The target is a DUF7344 domain-containing protein from Halobacteria.

Target sequence: MQDADIWQSVSKALGDKTRRRVLVALLELPNPDDTLSVPEDVDAGDRDETALETALYHNHLPLLEQAGYIRWDRDAGRVGVGDAFEEIRPVLRLLHDNRADLPDDWV

Starting minibinder: SKALKNILKGLAEILEMIVGFPIPEEEYEEIVDDPDFDPEEFKKNLKKRLKKYKKKNPEITESLLKMLEELVDYFMEEVKKELEKEKKAKQ

Predicted complex (target, then binder):
Amino acid sequence: MQDADIWQSVSKALGDKTRRRVLVALLELPNPDDTLSVPEDVDAGDRDETALETALYHNHLPLLEQAGYIRWDRDAGRVGVGDAFEEIRPVLRLLHDNRADLPDDWV
Amino acid sequence: SKALKNILKGLAEILEMIVGFPIPEEEYEEIVDDPDFDPEEFKKNLKKRLKKYKKKNPEITESLLKMLEELVDYFMEEVKKELEKEKKAKQ
Repeated sequence: MQDADIWQSVSKALGDKTRRRVLVALLELPNPDDTLSVPEDVDAGDRDETALETALYHNHLPLLEQAGYIRWDRDAGRVGVGDAFEEIRPVLRLLHDNRADLPDDWV
Repeated sequence: SKALKNILKGLAEILEMIVGFPIPEEEYEEIVDDPDFDPEEFKKNLKKRLKKYKKKNPEITESLLKMLEELVDYFMEEVKKELEKEKKAKQ
């Protein structure tokens, strides 16, 4: 059952470059049980690491976790796919597979 | 309904985000009140507008247009599912 709030959640999640990096990094994991080390695995070197970590812990990861797209072990700094990741995966896969045609700052 | 509006709003926000393509808010806000709304006609019109938009925006490649059309297809299937749910709920 698809609620209207799910599609607003998908749009919101994709509305920020950092959140797109987290979701794409999860998409690229070879096994569904693998996890990311944050901020390290989503740090492109294009901003201050402390600022990135702060934004992840206080804004982006809570938002993605609340939507169910990630599982977040705050103490370990580990992020894995969440129970609702399959709701965003088709859109995310389509965008990522065509990333060469997307704007330079997409991810 | 509100559910239909939010699906189309999500699509509109994503299309704007990727290529700056606008869907005027009135086009999807009014769907909740239109008993004659036809999702296939809406989809067809939207794809036609995307093709016209590509002609005006040469940085948009044919492969990117194809991706945008697939995205439209995906969201319009969700619209059709929601319409079927609303039809059942009224019976």

All structures and binding effects described here are computed predictions, not measurements.

## Mutant 1: positions 64 and 70

Is binding to the target worse or better with Leu64→Phe + Glu70→Phe?

Prediction: Worse. Both mutations put aromatic rings on the binder's helix 4, one in place of a negative charge. Neither this mutant nor the starting design can be placed reliably on the target, so contacts cannot explain the result. The starting design remains the incumbent, the best so far.

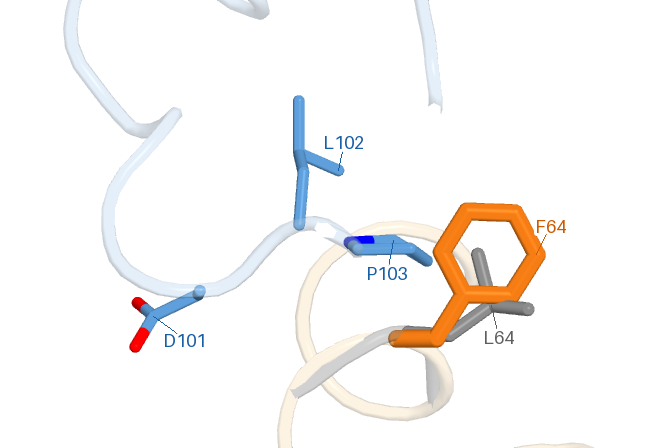
Leu64→Phe near target Asp101, Leu102 and Pro103 (blue), with the old binder laid onto the new pose, the old side chain gray and the new one orange. Only one of the repeated predictions is pictured each time, with dashes for its possible hydrogen bonds; some don't hold up in repeat predictions, and the text doesn't count them.

## Mutant 2: position 2

Does Lys2→Ile raise, lower or preserve binding?

Prediction: It roughly preserves it. Near the beginning of the binder's helix 1, a long, charged side chain gives way to a branched hydrophobic one. Ile2 only grazes target Ala4, perhaps too lightly to matter, and the mutation is not kept.

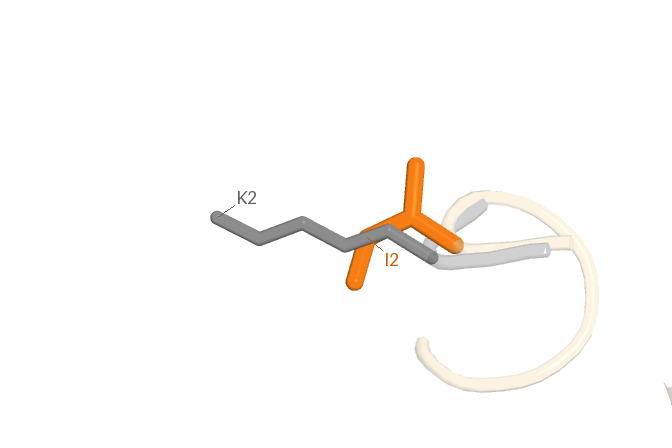
Lys2→Ile, with no target residue near enough to be drawn.

## Mutant 3: positions 6, 10 and 82

Does binding rise after Asn6→Glu + Gly10→Leu + Glu82→Gln?

Prediction: Yes, it rises, and the binder now has a defined position on the target. On helix 1, Glu6 lies against target Ala4 and Gln8, hydrogen-bonding to the latter, while Leu10 meets target Trp7, Val10 and Ser11. On helix 4, Gln82 hydrogen-bonds to target Asp3.

Leucine supplies hydrophobic surface that glycine lacks and suits a helix better, and glutamine avoids setting one acid against another. Any of these effects could contribute. All three mutations pass into the new incumbent.

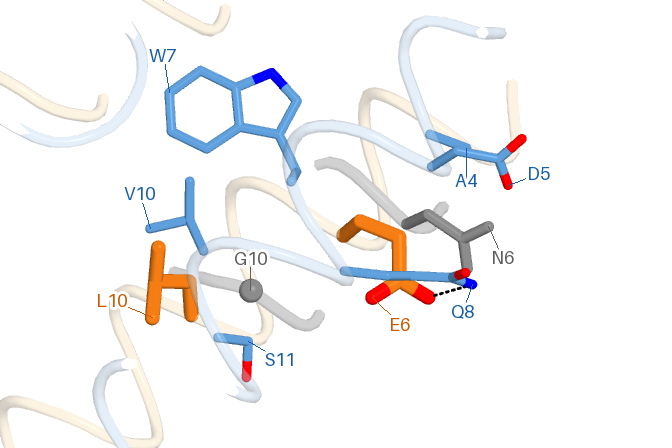
Asn6→Glu + Gly10→Leu among target Ala4, Trp7, Gln8, Val10 and Ser11.

## Mutant 4: positions 6, 51 and 70

Which binds more tightly, the incumbent or the Glu6→Asn + Lys51→Arg + Glu70→Lys mutant?

Prediction: The incumbent, which stays. The shorter Asn6 hydrogen-bonds to the backbone of target Ala4 but gives up glutamate's packing and its bond to target Gln8. Binder position 51, on helix 3, makes no lasting contact either way. Glu70 brushes target Leu94 and Asn98, and Lys70 only Leu94. Position 6 shows the clearest change, though the charge reversal at 70 may also count.

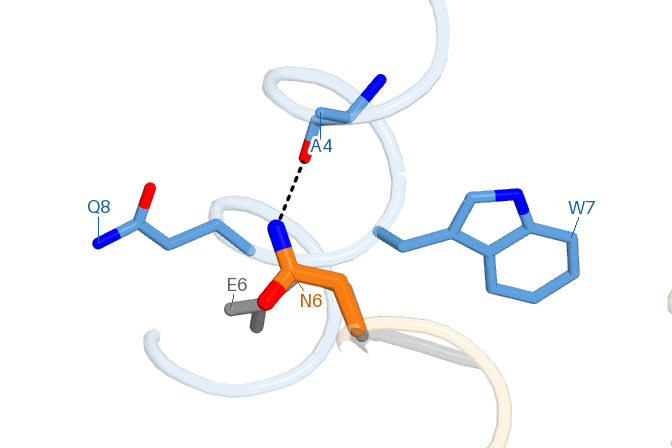
Glu6→Asn beside target Ala4, Trp7 and Gln8.

## Mutant 5: positions 14 and 22

Is binding worse or better with Ile14→Leu + Pro22→Glu?

Prediction: Better, and both mutations are kept. On helix 1, Ile14 skims target Val91 and Leu95; leucine does the same and just reaches target Trp106. Binder position 22 lies in a loop with no lasting target contact. Such faint contacts explain little, and leucine's greater preference for helices or a change in the loop may be responsible.

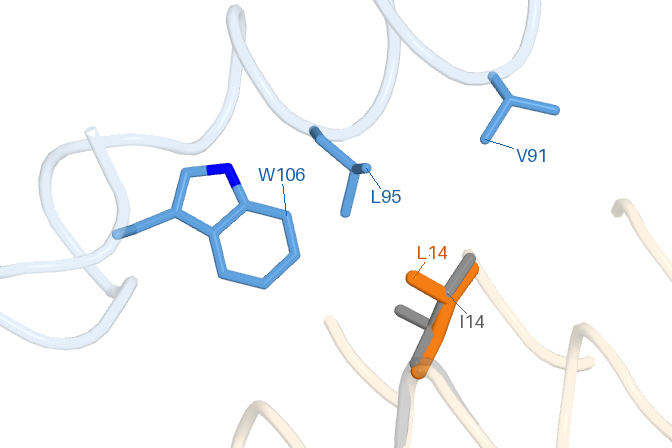
Ile14→Leu near target Val91, Leu95 and Trp106.

## Mutant 6: positions 75 and 78

Does Phe75→Leu + Glu78→Gln raise, lower or preserve binding?

Prediction: It raises it. Both helix 4 positions rest against target Trp7 before and after. The smaller Leu75 no longer reaches target Val91, while binder Met17 gains contact with target Gly15. Less bulk at 75 may let the binder settle differently, and a neutral amide may suit the tryptophan ring better than a charge. Their effects cannot be separated, and both carry forward.

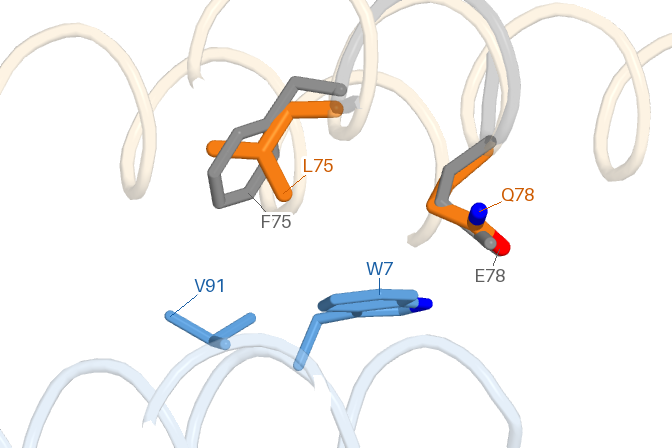
Phe75→Leu + Glu78→Gln with target Trp7 and Val91.

## Mutant 7: position 4

Does binding rise after Leu4→Ala?

Prediction: Yes, it rises, and this mutant becomes the incumbent. Neither side chain at this helix 1 position touches the target consistently, so the contacts offer no explanation. Alanine is small and favors helices, and it may act through the binder's own fold.

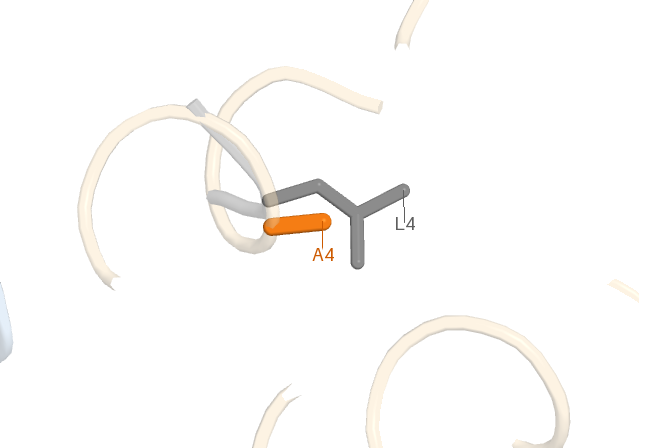
Leu4→Ala, with no target residue close enough to show.

## Mutant 8: positions 2 and 7

Which binds more tightly, the Lys2→Val + Ile7→Phe mutant or the incumbent?

Prediction: The incumbent, by a wide margin. Its Lys2 lies against target Ala4 and its Ile7 against target Trp7, whereas the mutant has no reliable placement at all. A phenyl ring may be too large for the space between helix 1 and that tryptophan, although Val2 could share the blame. Both mutations are dropped.

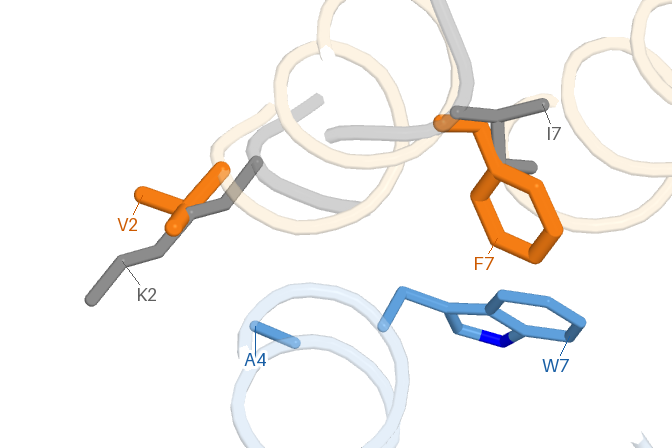
Lys2→Val + Ile7→Phe near target Ala4 and Trp7.

## Mutant 9: position 6

Is binding worse or better with Glu6→Phe?

Prediction: Far worse, so Glu6 stays. In the current incumbent it touches target Ala4, while phenylalanine spreads across target Ala4, Trp7 and Gln8. Binder Glu13 gains a hydrogen bond to target Ser11, but binder Leu10 loses target Val10. The ring may nudge helix 1 out of its seat, so that broader local contact comes at the cost of overall fit.

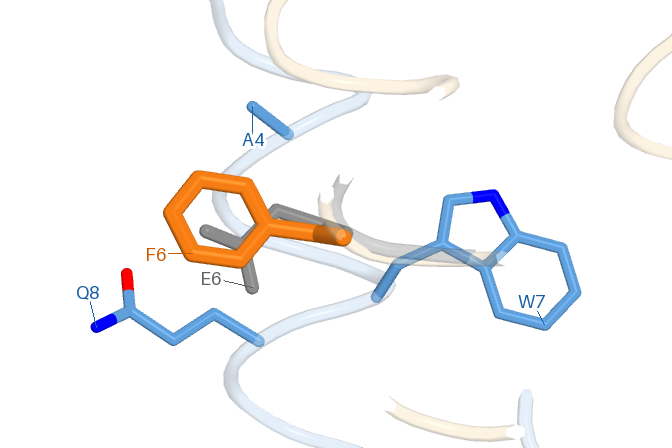
Glu6→Phe against target Ala4, Trp7 and Gln8.

## Mutant 10: positions 7 and 63

Does Ile7→Leu + Ser63→Lys raise, lower or preserve binding?

Prediction: It lowers it sharply, and neither mutation is kept. Leu7 still meets target Trp7, but binder Leu75 loses that ring. On helix 4, Ser63's hydrogen bond to target Asp101 becomes simple packing by lysine, with no salt bridge despite the opposite charges. New contacts from binder Glu13 to target Ser11 and binder Met67 to target Leu95 do not compensate. Either the altered branching at 7 or the lost hydrogen bond could be responsible.

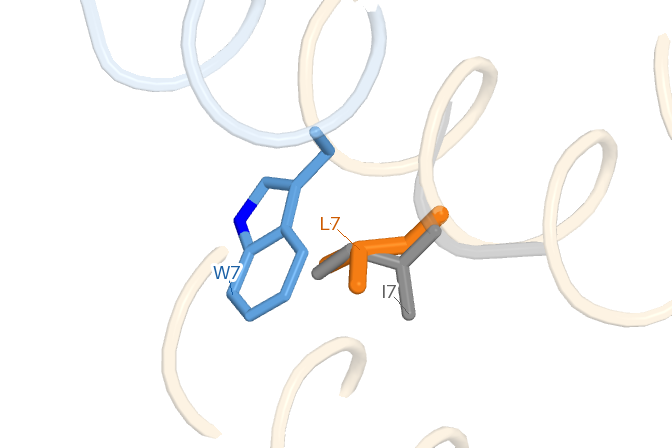
Ile7→Leu beside target Trp7.

## Mutant 11: positions 2 and 31

Does binding rise after Lys2→Ile + Ile31→Val?

Prediction: Yes, it rises, and both mutations join the incumbent. Ile2 rests on target Ala4 as lysine does, and may be a better partner for its methyl group. Binder position 31, on helix 2, has no lasting target contact either way. Lys2→Ile alone is about neutral in the starting design, so the predicted gain may depend on the intervening mutations or on Val31.

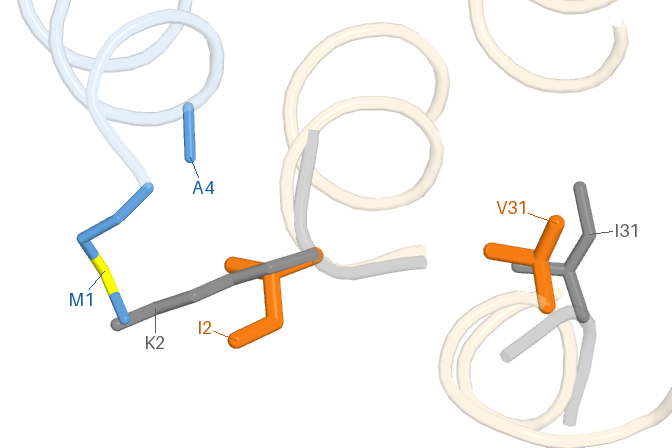
Lys2→Ile + Ile31→Val, shown with target Met1 and Ala4.

## Mutant 12: positions 14 and 18

Which binds more tightly, the incumbent or the Leu14→Val + Ile18→Trp mutant?

Prediction: The incumbent, by far, and it stays. Valine loses the light contacts that binder Leu14 makes with target Leu14, Val91, Leu95 and Trp106. Further along helix 1, Trp18 keeps target Trp106 but trades Leu102 for Pro103. Binder Met17 leaves target Gly15 and Trp106, and binder Met67 leaves target Leu94, although Glu13 gains a hydrogen bond to target Ser11. Shrinking one side chain while enlarging its neighbor seems to disrupt this hydrophobic patch.

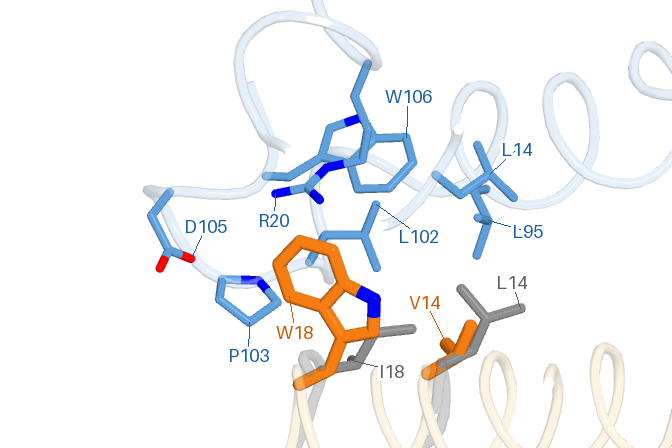
Leu14→Val + Ile18→Trp among target Leu14, Leu95, Leu102, Pro103 and Trp106.

## Mutant 13: positions 64 and 70

Is binding worse or better with Leu64→Ala + Glu70→Phe?

Prediction: Neither; it is about unchanged, and the incumbent stands. Ala64 retains leucine's contact with target Asp101, suggesting that little bulk is needed there. Phe70 settles onto target Leu94, which glutamate only brushes, but binder Met67 shifts from target Leu94 and Leu102 to Asp101. The gains and losses may cancel.

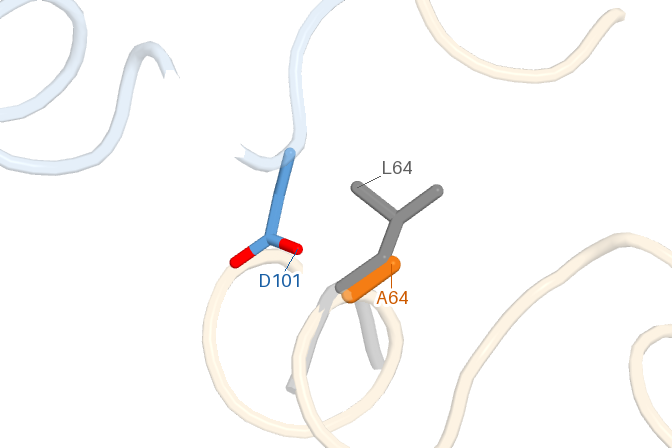
Leu64→Ala next to target Asp101.

## Mutant 14: positions 7 and 82

Does Ile7→Val + Gln82→Arg raise, lower or preserve binding?

Prediction: It lowers it greatly. Arg82 replaces glutamine's hydrogen bond to target Asp3 with a salt bridge and also touches target Trp7. However, binder Lys85 loses its own bridge to Asp3, so the charge pair has merely moved. Val7 still meets the tryptophan but, being a carbon smaller, may fill the space less well. Neither mutation is retained.

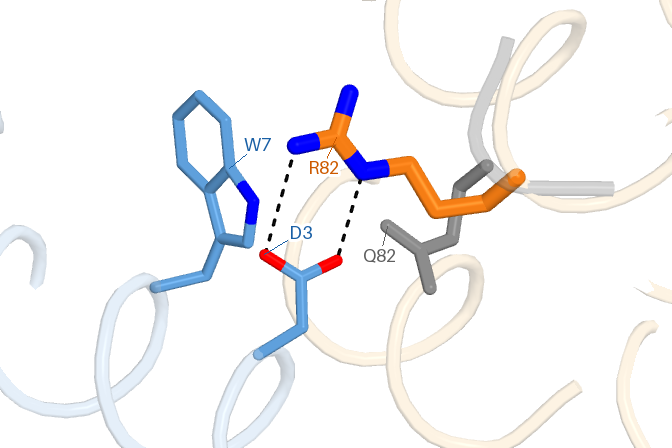
Gln82→Arg with target Asp3 and Trp7.

## Mutant 15: positions 3, 7 and 17

Does binding rise after Ala3→Glu + Ile7→Tyr + Met17→Leu?

Prediction: No, it falls steeply, and the mutant has no dependable position on the target. The incumbent, which stays, uses all three helix 1 residues: Ala3 against target Asp3 and Ala4, Ile7 against target Trp7, and Met17 against target Gly15 and Trp106. Glu3 could repel the aspartate, Tyr7 could crowd Trp7, and Leu17 lacks methionine's reach, but no single cause is isolated.

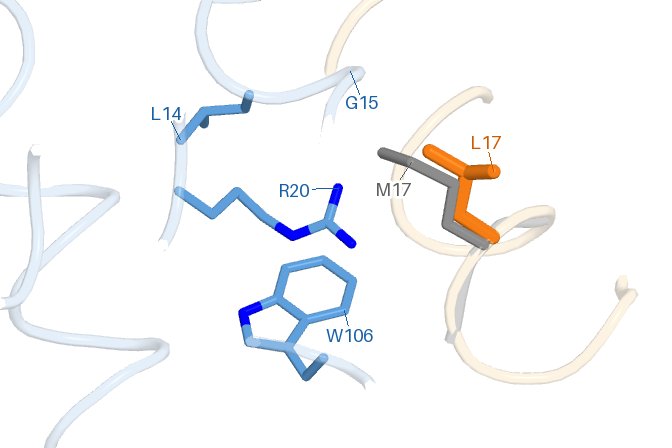
Met17→Leu near target Leu14, Gly15, Arg20 and Trp106, with the mutant laid onto the earlier design's pose.

## Mutant 16: position 18

Which binds more tightly, the Ile18→Val mutant or the incumbent?

Prediction: The incumbent, so Ile18 stays. Isoleucine spans target Leu102 and Trp106, while valine reaches only Leu102. Binder Met17 also loses target Gly15, and binder Met67 exchanges target Leu102 for Leu95. Isoleucine's extra carbon appears to help hold this end of the interface in place.

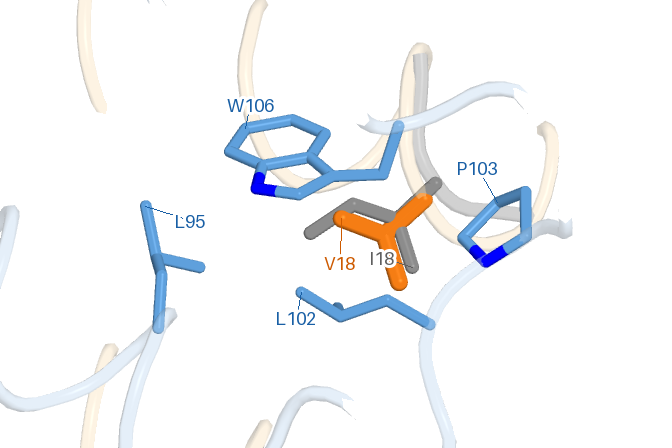
Ile18→Val among target Leu95, Leu102, Pro103 and Trp106.

## Mutant 17: position 78

Is binding worse or better with Gln78→Tyr?

Prediction: Much worse, and the mutation is discarded. Tyrosine lies against target Trp7 as glutamine does, but binder Gln82, a turn along helix 4, loses its hydrogen bond to target Asp3. Binder Glu13 gains one to target Ser11. The larger ring may shift the binder instead of adding useful aromatic packing.

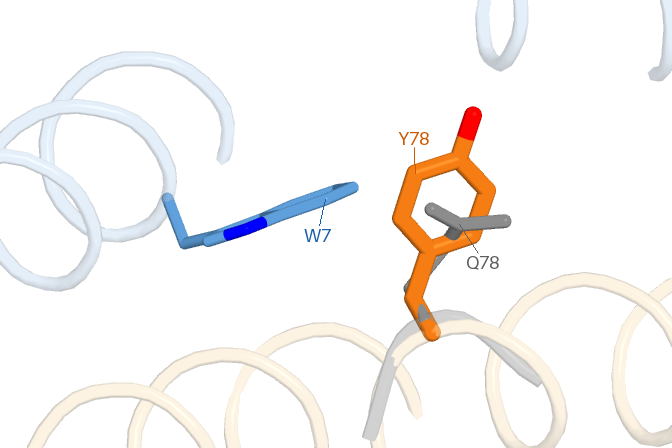
Gln78→Tyr against target Trp7.

## Mutant 18: positions 10 and 85

Does Leu10→Ile + Lys85→Met raise, lower or preserve binding?

Prediction: It lowers it substantially, and the incumbent holds. On helix 4, uncharged Met85 only grazes target Asp3, forfeiting lysine's salt bridge. Ile10 still meets target Trp7, Val10 and Ser11, yet binder Glu6, Met17 and Ile18 lose target Ala4, Gly15 and Trp106, respectively. Branching closer to the backbone may displace helix 1, and the missing charge may matter too.

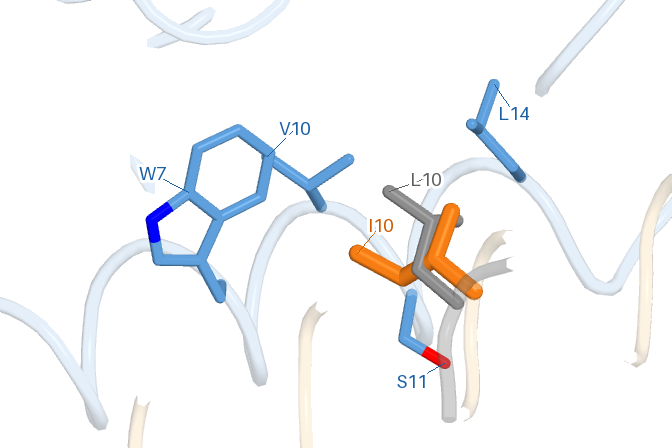
Leu10→Ile among target Trp7, Val10, Ser11 and Leu14.

## What does this target want from a binder?

The best design overall is mutant 11, with a confidently modelled interface and far better predicted binding than the start. It carries Lys2→Ile + Leu4→Ala + Asn6→Glu + Gly10→Leu + Ile14→Leu + Pro22→Glu + Ile31→Val + Phe75→Leu + Glu78→Gln + Glu82→Gln.

Final sequence: SIAAKEILKLLAELLEMIVGFEIPEEEYEEVVDDPDFDPEEFKKNLKKRLKKYKKKNPEITESLLKMLEELVDYLMEQVKKQLEKEKKAKQ

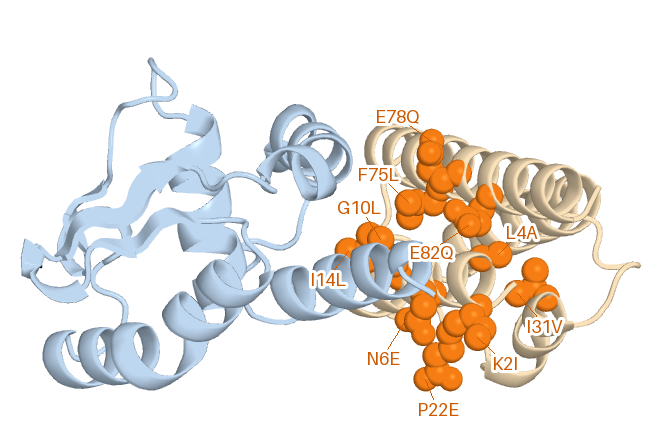
The whole final complex, with the target pale blue, the binder pale orange and the side chains that differ from the start as orange spheres.

The predictions favor a binder whose helices 1 and 4 surround target Trp7 with medium-sized, nonaromatic side chains: Ile7, Leu10, Leu75 and Gln78. Nearby, binder Ile2, Ala3 and Glu6 cover target Ala4, while target Asp3 takes a hydrogen bond from the amide of Gln82 and a salt bridge from Lys85.

At the other end, they favor flexible Met17 and branched Ile18 against the target patch formed by Gly15, Leu102 and Trp106. Binder Met67, Leu71 and Tyr74 supply hydrophobic surface along the target stretch from Pro90 to Leu102, and small, polar Ser63 hydrogen-bonds to target Asp101.

The predictions disfavor phenylalanine at binder position 6, tyrosine at 78 and valine at 18. Every mutant that replaces Ile7 is also predicted to bind far worse, though each carries other mutations. A new contact is not enough in itself: the hydrogen bond from binder Glu13 to target Ser11 is gained only in mutants with much weaker predicted binding. The favored side chains appear to be those that fit without dislodging their neighbors.